A glutamate on a helix near the N terminus sits amid this site on the target, an MGMT family protein from Bacillota. The site also takes in the N-terminal tail and a leucine-bearing loop.

Target sequence: MEPKNPSEPSFAQRVEEALLQVPPGRVVTYGGLALLAGRPRAARAVGMLMARNPYGELLPCHRVVSASGELSSRSFRQEQARRLRAEGVEVVDFHVDLSRYGWDGRSRS

Starting antibody Fv: VH: EVQLVESGGGLIQPGGSLRLSCAASGLTISNNYMHWVRQAPGKGLEWVSVLDLDDDIYYADSVKGRFTISRNNSKNTLYLQMNSLRAEDTAIYYCARGSATSFASWGQGTLVTVSS VL: DIQMTQSPSSVSASVGDRVTITCRASQGIKIFLAWYQQKPGKAPQLLIYAASNLYSGVPPRFSGSGSGTDFTLTITSLQPEDFASYYCQQRPSGSPATFGGGTKVEIK

Backbone model:
Amino acid sequence: MEPKNPSEPSFAQRVEEALLQVPPGRVVTYGGLALLAGRPRAARAVGMLMARNPYGELLPCHRVVSASGELSSRSFRQEQARRLRAEGVEVVDFHVDLSRYGWDGRSRS
Amino acid sequence: EVQLVESGGGLIQPGGSLRLSCAASGLTISNNYMHWVRQAPGKGLEWVSVLDLDDDIYYADSVKGRFTISRNNSKNTLYLQMNSLRAEDTAIYYCARGSATSFASWGQGTLVTVSS
Amino acid sequence: DIQMTQSPSSVSASVGDRVTITCRASQGIKIFLAWYQQKPGKAPQLLIYAASNLYSGVPPRFSGSGSGTDFTLTITSLQPEDFASYYCQQRPSGSPATFGGGTKVEIK
Repeated sequence: MEPKNPSEPSFAQRVEEALLQVPPGRVVTYGGLALLAGRPRAARAVGMLMARNPYGELLPCHRVVSASGELSSRSFRQEQARRLRAEGVEVVDFHVDLSRYGWDGRSRS
Repeated sequence: EVQLVESGGGLIQPGGSLRLSCAASGLTISNNYMHWVRQAPGKGLEWVSVLDLDDDIYYADSVKGRFTISRNNSKNTLYLQMNSLRAEDTAIYYCARGSATSFASWGQGTLVTVSS
Repeated sequence: DIQMTQSPSSVSASVGDRVTITCRASQGIKIFLAWYQQKPGKAPQLLIYAASNLYSGVPPRFSGSGSGTDFTLTITSLQPEDFASYYCQQRPSGSPATFGGGTKVEIK
């Protein structure tokens, strides 16, 4: 296997870069991150990357929600809701209104 | 609790070889971006190498061709094989883990001295 | 290779002072810059990631700003425990990393 130097970013790195750009008070879906990372049909792969959680507190993972706006995992959803509310996001029954809080990235630029 | 413990440093003559180890606990190294960073006595930090999540490997120009980063997943251990050592390789060597772009957890370091 | 030019190389300041440290990248690196604190005999510790995000447990008197090529670390009210060396580090994804040359902050 040949090392990449200089290299093209991997899908995992593109997902990380996209997530770091989601502003406070906004959310993105797993599919939205997949689109921003250049693989629009790879929402499951994004979910698998996020589940590995190799980065701890280095990514704003609390800003990622399902396609319906539901908060992610049962074990994290209370903490996720607290973090989102601290950023001014309304969370009701562990659900976020994507029409109000969804972020589409820089698709126009 | 994340812990990274480096070992394998010591005194070696120029041209010699050493293998550094970084034993990890509280994390799985194959799920992390794993780095080696060194610091010569009294000097600043110098990045050495990374093993990315997709097994992509990058080296600093100063060590390319002489150093090899690797891991053993069953032992949860990162390695740095250092060959053709030079006096300017004398440093404390740290392993670190983080994201693709920054390093959150660091070990205590292991000293490598390359001297006649 | 992306070169990081960090300045100043040292600064003497009093408790309560505002201290500003800068890093300039030789090419654009977007927001992919981190700041570290290192005390003598210790490993570095992360302060700021992705230019402006405060790492967990870091006091709010530390802040980072910038994008592209020009980045700043600010300590708004210097405390005695802030006597240390500070390094910037860049790594856009898919590339080698580099550190700035460091800044030693000395308390008068």

Binder residues carry H: or L: for the heavy or light chain and are numbered sequentially along each; target residues have no prefix. All structures and binding effects here were computed, and only experiments could confirm them.

The first candidate carried H:Ala100Tyr in CDR-H3, where the alanine's backbone hydrogen-bonded to Glu16. It was predicted to be harmless but no better, and was not kept. The tyrosine preserved that bond and both packed against and hydrogen-bonded to Gln13. However, H:Tyr33 and L:Ser93 stopped packing there, suggesting that contacts were merely traded.

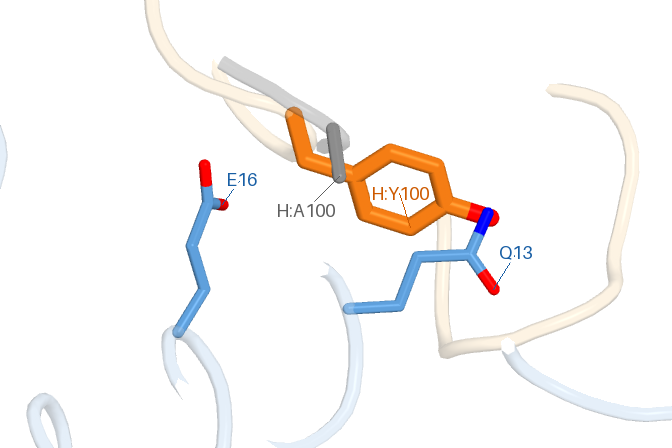
H:Ala100Tyr beside Gln13 and Glu16, with the old side chain gray, the new one orange and target residues blue. Each close-up shows one of several predicted models, with close polar atoms joined by dashes; the text follows the consensus of the predictions, so the two can differ.

H:Tyr33Lys and L:Phe32Lys replaced two rings. The CDR-H1 tyrosine had lain against Gln13, Glu16 and Tyr55, hydrogen-bonding to Glu16, while the CDR-L1 phenylalanine covered Glu17 and Leu20. This candidate ranked far worse than the start. It could not be placed reliably on the target; perhaps positive charge near the glutamates was a poor substitute for aromatic packing.

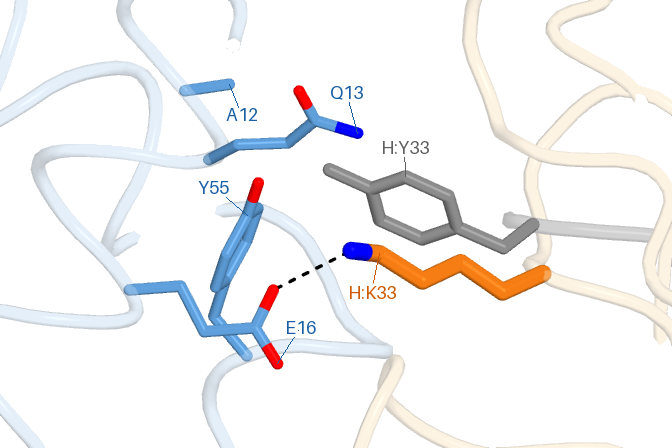
H:Tyr33Lys with Ala12, Gln13, Glu16 and Tyr55.

H:Ser102Arg changed a CDR-H3 serine that grazed Leu58, and L:Phe32Tyr added a hydroxyl to the ring over Glu17 and Leu20. The pair was predicted to be severely damaging. No dependable binding geometry emerged, so contacts could not show which replacement was responsible.

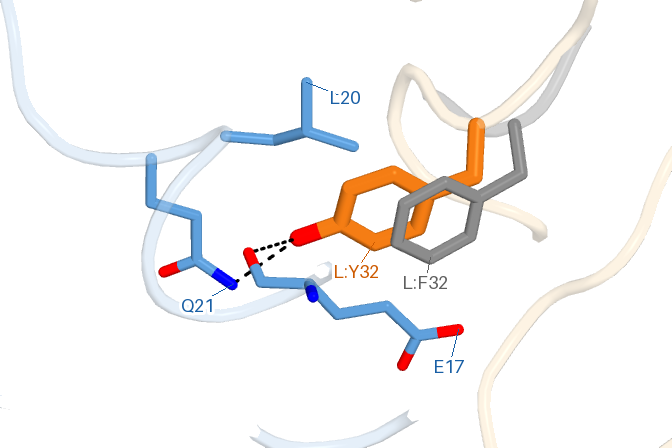
L:Phe32Tyr near Glu17, Leu20 and Gln21.

L:Phe32Gly removed that same ring, and L:Tyr49Ser shortened a framework residue that touched Leu20 and Leu58 and hydrogen-bonded to the Glu57 backbone. The candidate ranked worse. Glycine made no lasting contact and serine only brushed Leu58, so lost cover over the leucines was a plausible cause.

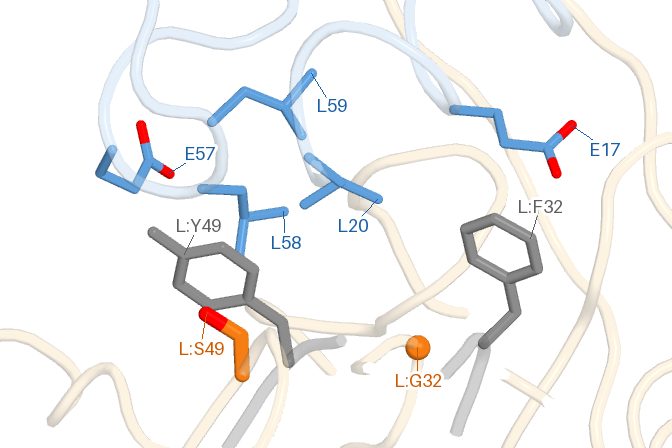
L:Tyr49Ser and L:Phe32Gly with Glu17, Leu20, Glu57 and Leu58.

H:Tyr33Trp enlarged the ring bonded to Glu16, while H:Ser99Asp put a charge where a CDR-H3 serine met Tyr55 and Leu58. Together they were predicted to be harmful. Tryptophan retained the Glu16 bond and reached Ala12, but the aspartate sat close to Glu16. Repulsion between the acids may have been the cost, although the tryptophan's share was not isolated.

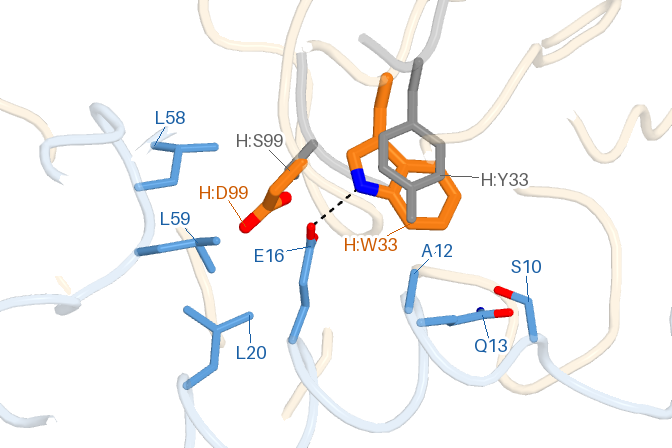
H:Tyr33Trp and H:Ser99Asp among Ala12, Gln13, Glu16 and Leu58.

H:Asn31Ile replaced a CDR-H1 hydrogen-bond partner of Arg52, and L:Gly94Leu a CDR-L3 glycine whose backbone bonded to Gln13. The result ranked worse than the start. Isoleucine rested against Arg52 and leucine along Pro6 to Pro9, but both hydrogen bonds disappeared, and the added packing apparently did not compensate.

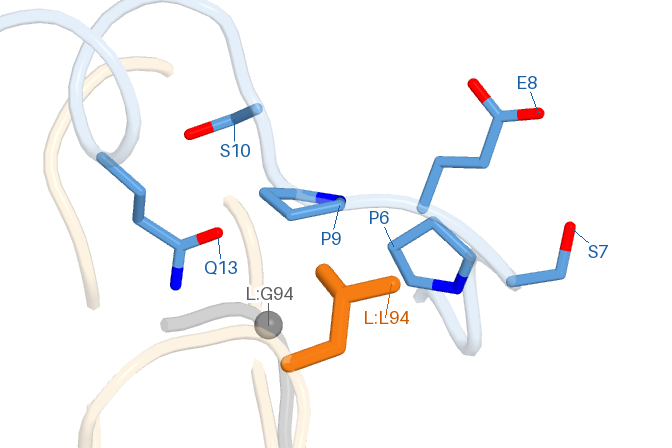
L:Gly94Leu beside Pro6 through Ser10 and Gln13.

In CDR-H2, H:Ile57Val trimmed a side chain in faint contact with Pro3 and Lys4. The replacement was predicted to be tolerated, leaving the start as the running best. Valine settled more closely against both tail residues, with no evident benefit.

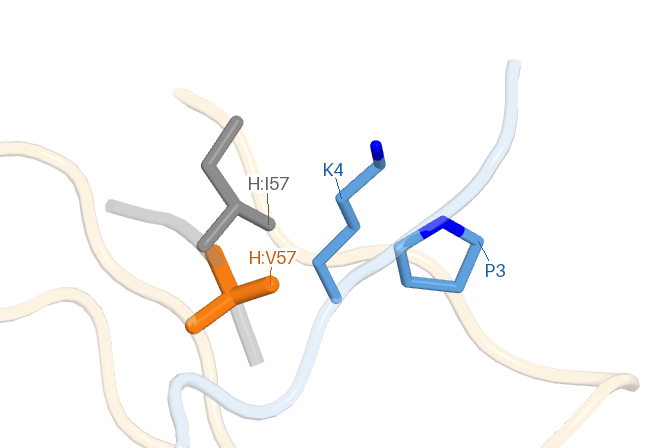
H:Ile57Val next to Pro3 and Lys4.

H:Ser99Val revisited the serine against Tyr55 and Leu58, alongside L:Pro92Arg at a CDR-L3 position without stable contact. This candidate ranked better and became the running best. Valine lay against Leu58, arginine just reached Glu17, and the binder shifted, giving up heavy-chain hydrogen bonds to Ser10, Gln13 and Arg52. A nonpolar neighbor plausibly suited Leu58, and a positive charge Glu17, but neither replacement could be credited alone.

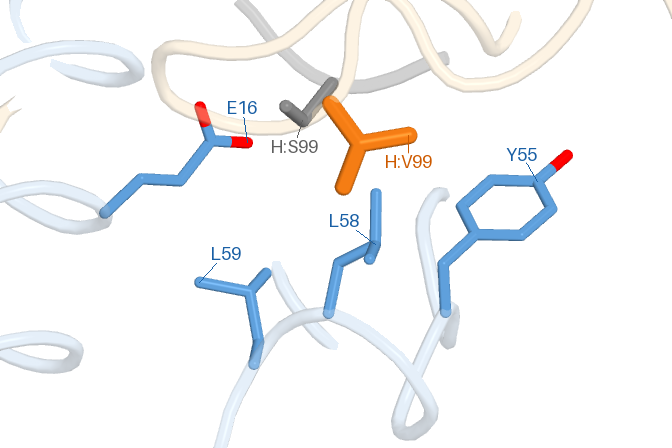
H:Ser99Val with Glu16, Tyr55, Leu58 and Leu59.

On that background, H:Tyr33Asn replaced the ring against Gln13 and Glu16, and L:Tyr49Arg the ring against Leu58. The combination was predicted to be very harmful. The modelled complex was too uncertain to interpret, though losing aromatic packing on both helix and loop offered a possible explanation.

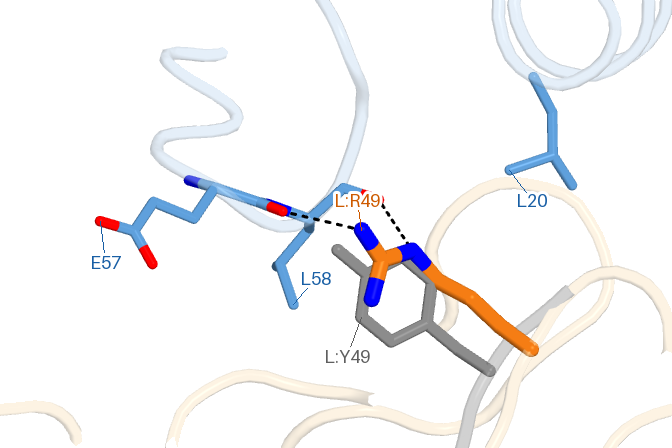
L:Tyr49Arg near Leu20, Glu57 and Leu58.

H:Tyr58Ile altered a CDR-H2 ring lying along Lys4, Asn5 and Pro6, and L:Lys30Ser a residue that skimmed Gln21. The candidate ranked level with the running best and was set aside. Isoleucine kept only a light touch on Lys4, serine still skimmed Gln21, and L:Gly94 gained a backbone hydrogen bond with Ser7. Either the ring was dispensable or other changes offset its loss.

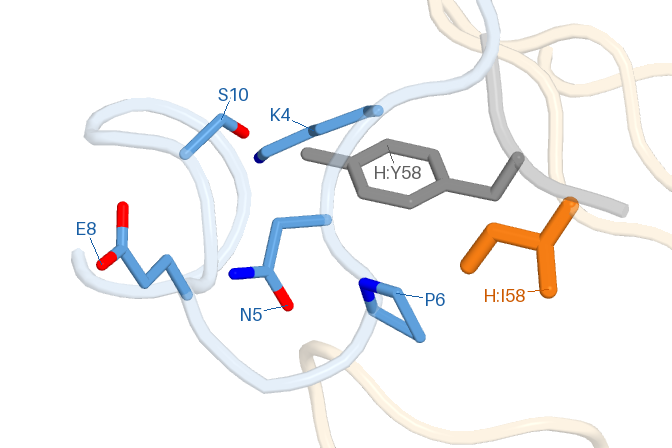
H:Tyr58Ile alongside Lys4, Asn5 and Pro6.

H:Ser30Asp changed a CDR-H1 residue with no persistent contact, while L:Ser93Gly removed a side chain that touched Pro9 and hydrogen-bonded to Glu17. Predicted to be advantageous, the pair was carried forward. The aspartate remained uninvolved, and glycine kept a backbone bond to Glu17. H:Ala100 now packed against Glu16, and the bond between L:Gly94 and Ser7 appeared. Glycine may have let CDR-L3 settle better, though that bond had also formed in the previous candidate without a net gain.

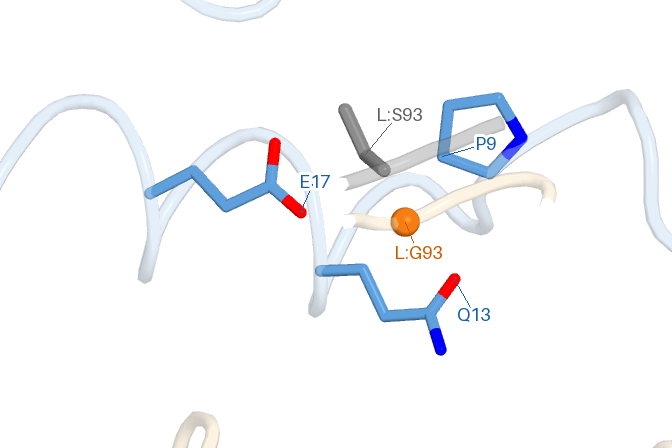
L:Ser93Gly with Pro9, Gln13 and Glu17.

H:Tyr33Val replaced the ring bonded to Glu16, and L:Gly93Ser restored serine where the backbone held Glu17. This ranked worse than the running best. Valine lost steady contact with the target; serine kept the Glu17 bond, but its neighbor's bond to Ser7 vanished. Either loss could have contributed.

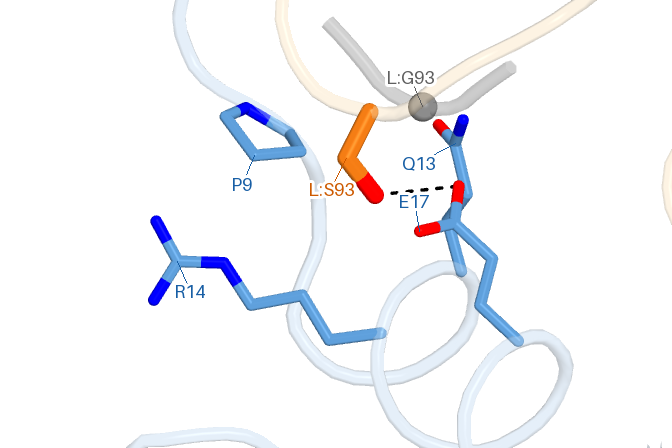
L:Gly93Ser near Pro9, Gln13, Arg14 and Glu17.

L:Phe32Trp, on its own, enlarged the ring now resting on Glu17, Leu20 and Gln21. It was predicted to be highly damaging. Tryptophan touched the same residues, but H:Ala100 lost its packing on Glu16, L:Ile31 its packing on Gln21, and L:Gly94 its bond to Ser7. The wider indole probably disturbed the surrounding fit.

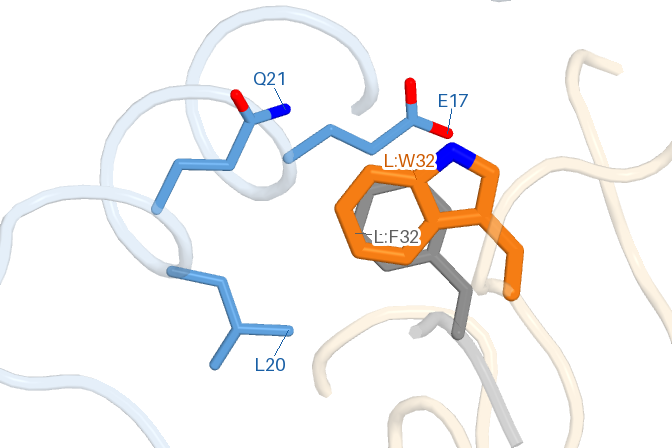
L:Phe32Trp against Glu17, Leu20 and Gln21.

L:Phe32Tyr was then tried alone on that same helical patch. It was predicted to be harmless, with no gain, so phenylalanine stayed. Tyrosine still covered Glu17 and Leu20 and added hydrogen bonds to Gln21 and the Glu17 backbone, suggesting that ring shape mattered more than extra bonds. It also cast suspicion on H:Ser102Arg in the earlier pairing, although the background differed.

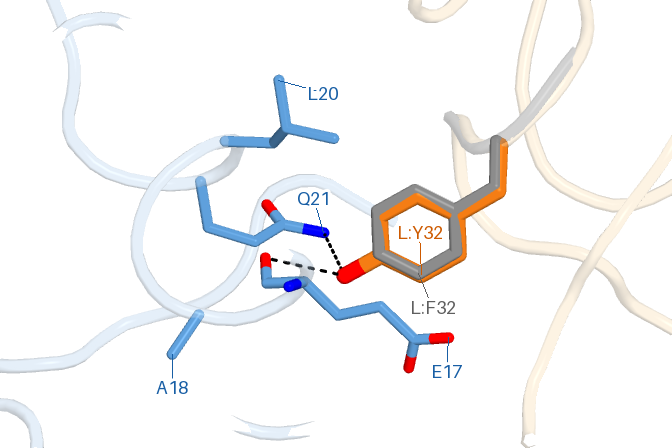
L:Phe32Tyr with Glu17, Ala18, Leu20 and Gln21.

H:Asn32Phe put a ring at a CDR-H1 position lacking any regular target contact. The replacement was predicted to be helpful and was kept. Phenylalanine only grazed Glu57, too little for contacts to explain the gain.

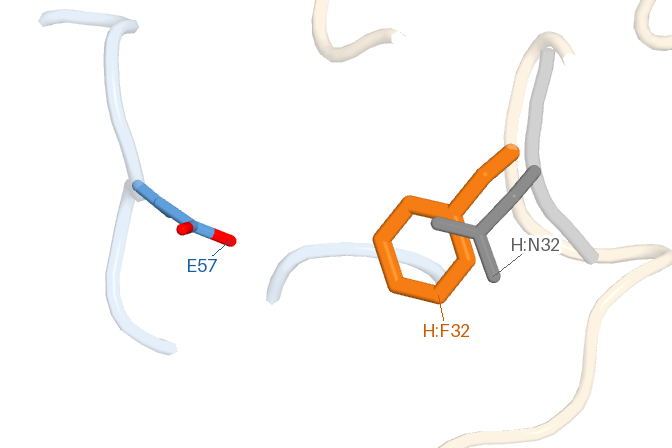
H:Asn32Phe beside Glu57.

That candidate was the overall best, combining H:Ser30Asp, H:Asn32Phe, H:Ser99Val, L:Pro92Arg and L:Ser93Gly. It ranked far better than the start, and its interface was predicted with confidence.

Final sequence: VH: EVQLVESGGGLIQPGGSLRLSCAASGLTIDNFYMHWVRQAPGKGLEWVSVLDLDDDIYYADSVKGRFTISRNNSKNTLYLQMNSLRAEDTAIYYCARGVATSFASWGQGTLVTVSS VL: DIQMTQSPSSVSASVGDRVTITCRASQGIKIFLAWYQQKPGKAPQLLIYAASNLYSGVPPRFSGSGSGTDFTLTITSLQPEDFASYYCQQRRGGSPATFGGGTKVEIK

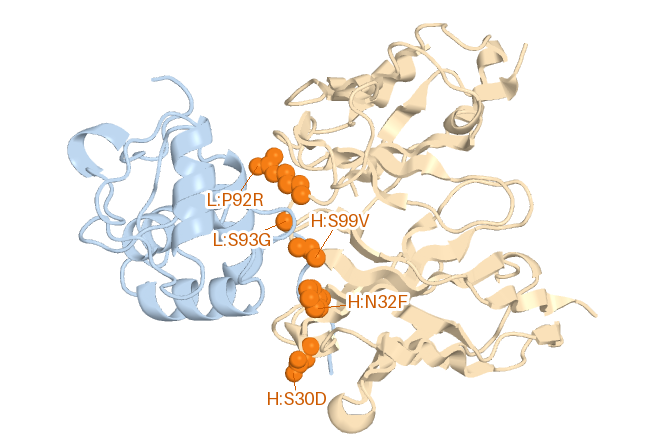
The whole final complex, with the target pale blue, the binder pale orange and side chains that differ from the start as orange spheres.

Along the target's helix, the predictions favored aromatic side chains: tyrosine at H:33 to pack against and hydrogen-bond to Glu16, and phenylalanine or tyrosine at L:32 over Glu17 and Leu20. Around Leu58 they favored uncharged packing, supplied by H:Val99, L:Leu46, L:Tyr49 and L:Tyr55. The best design also had salt bridges from H:Asp56 to Lys4 and H:Arg97 to Glu57, neither tested by replacement. Backbone bonds from H:Ile57, L:Gly94 and L:Ser95 held the tail, where smaller side chains at H:57 and H:58 were tolerated.

Phenylalanine at H:32 was favored by itself, whereas H:Val99 with L:Arg92, and H:Asp30 with L:Gly93, were tested only as pairs. The clearest thing to avoid was tryptophan at L:32. Paired replacements also argued against stripping the rings from H:33, L:32 or L:49, placing an acid at H:99 near Glu16, putting arginine at H:102, or trading the hydrogen bonds at H:31 and L:94 for hydrophobic bulk.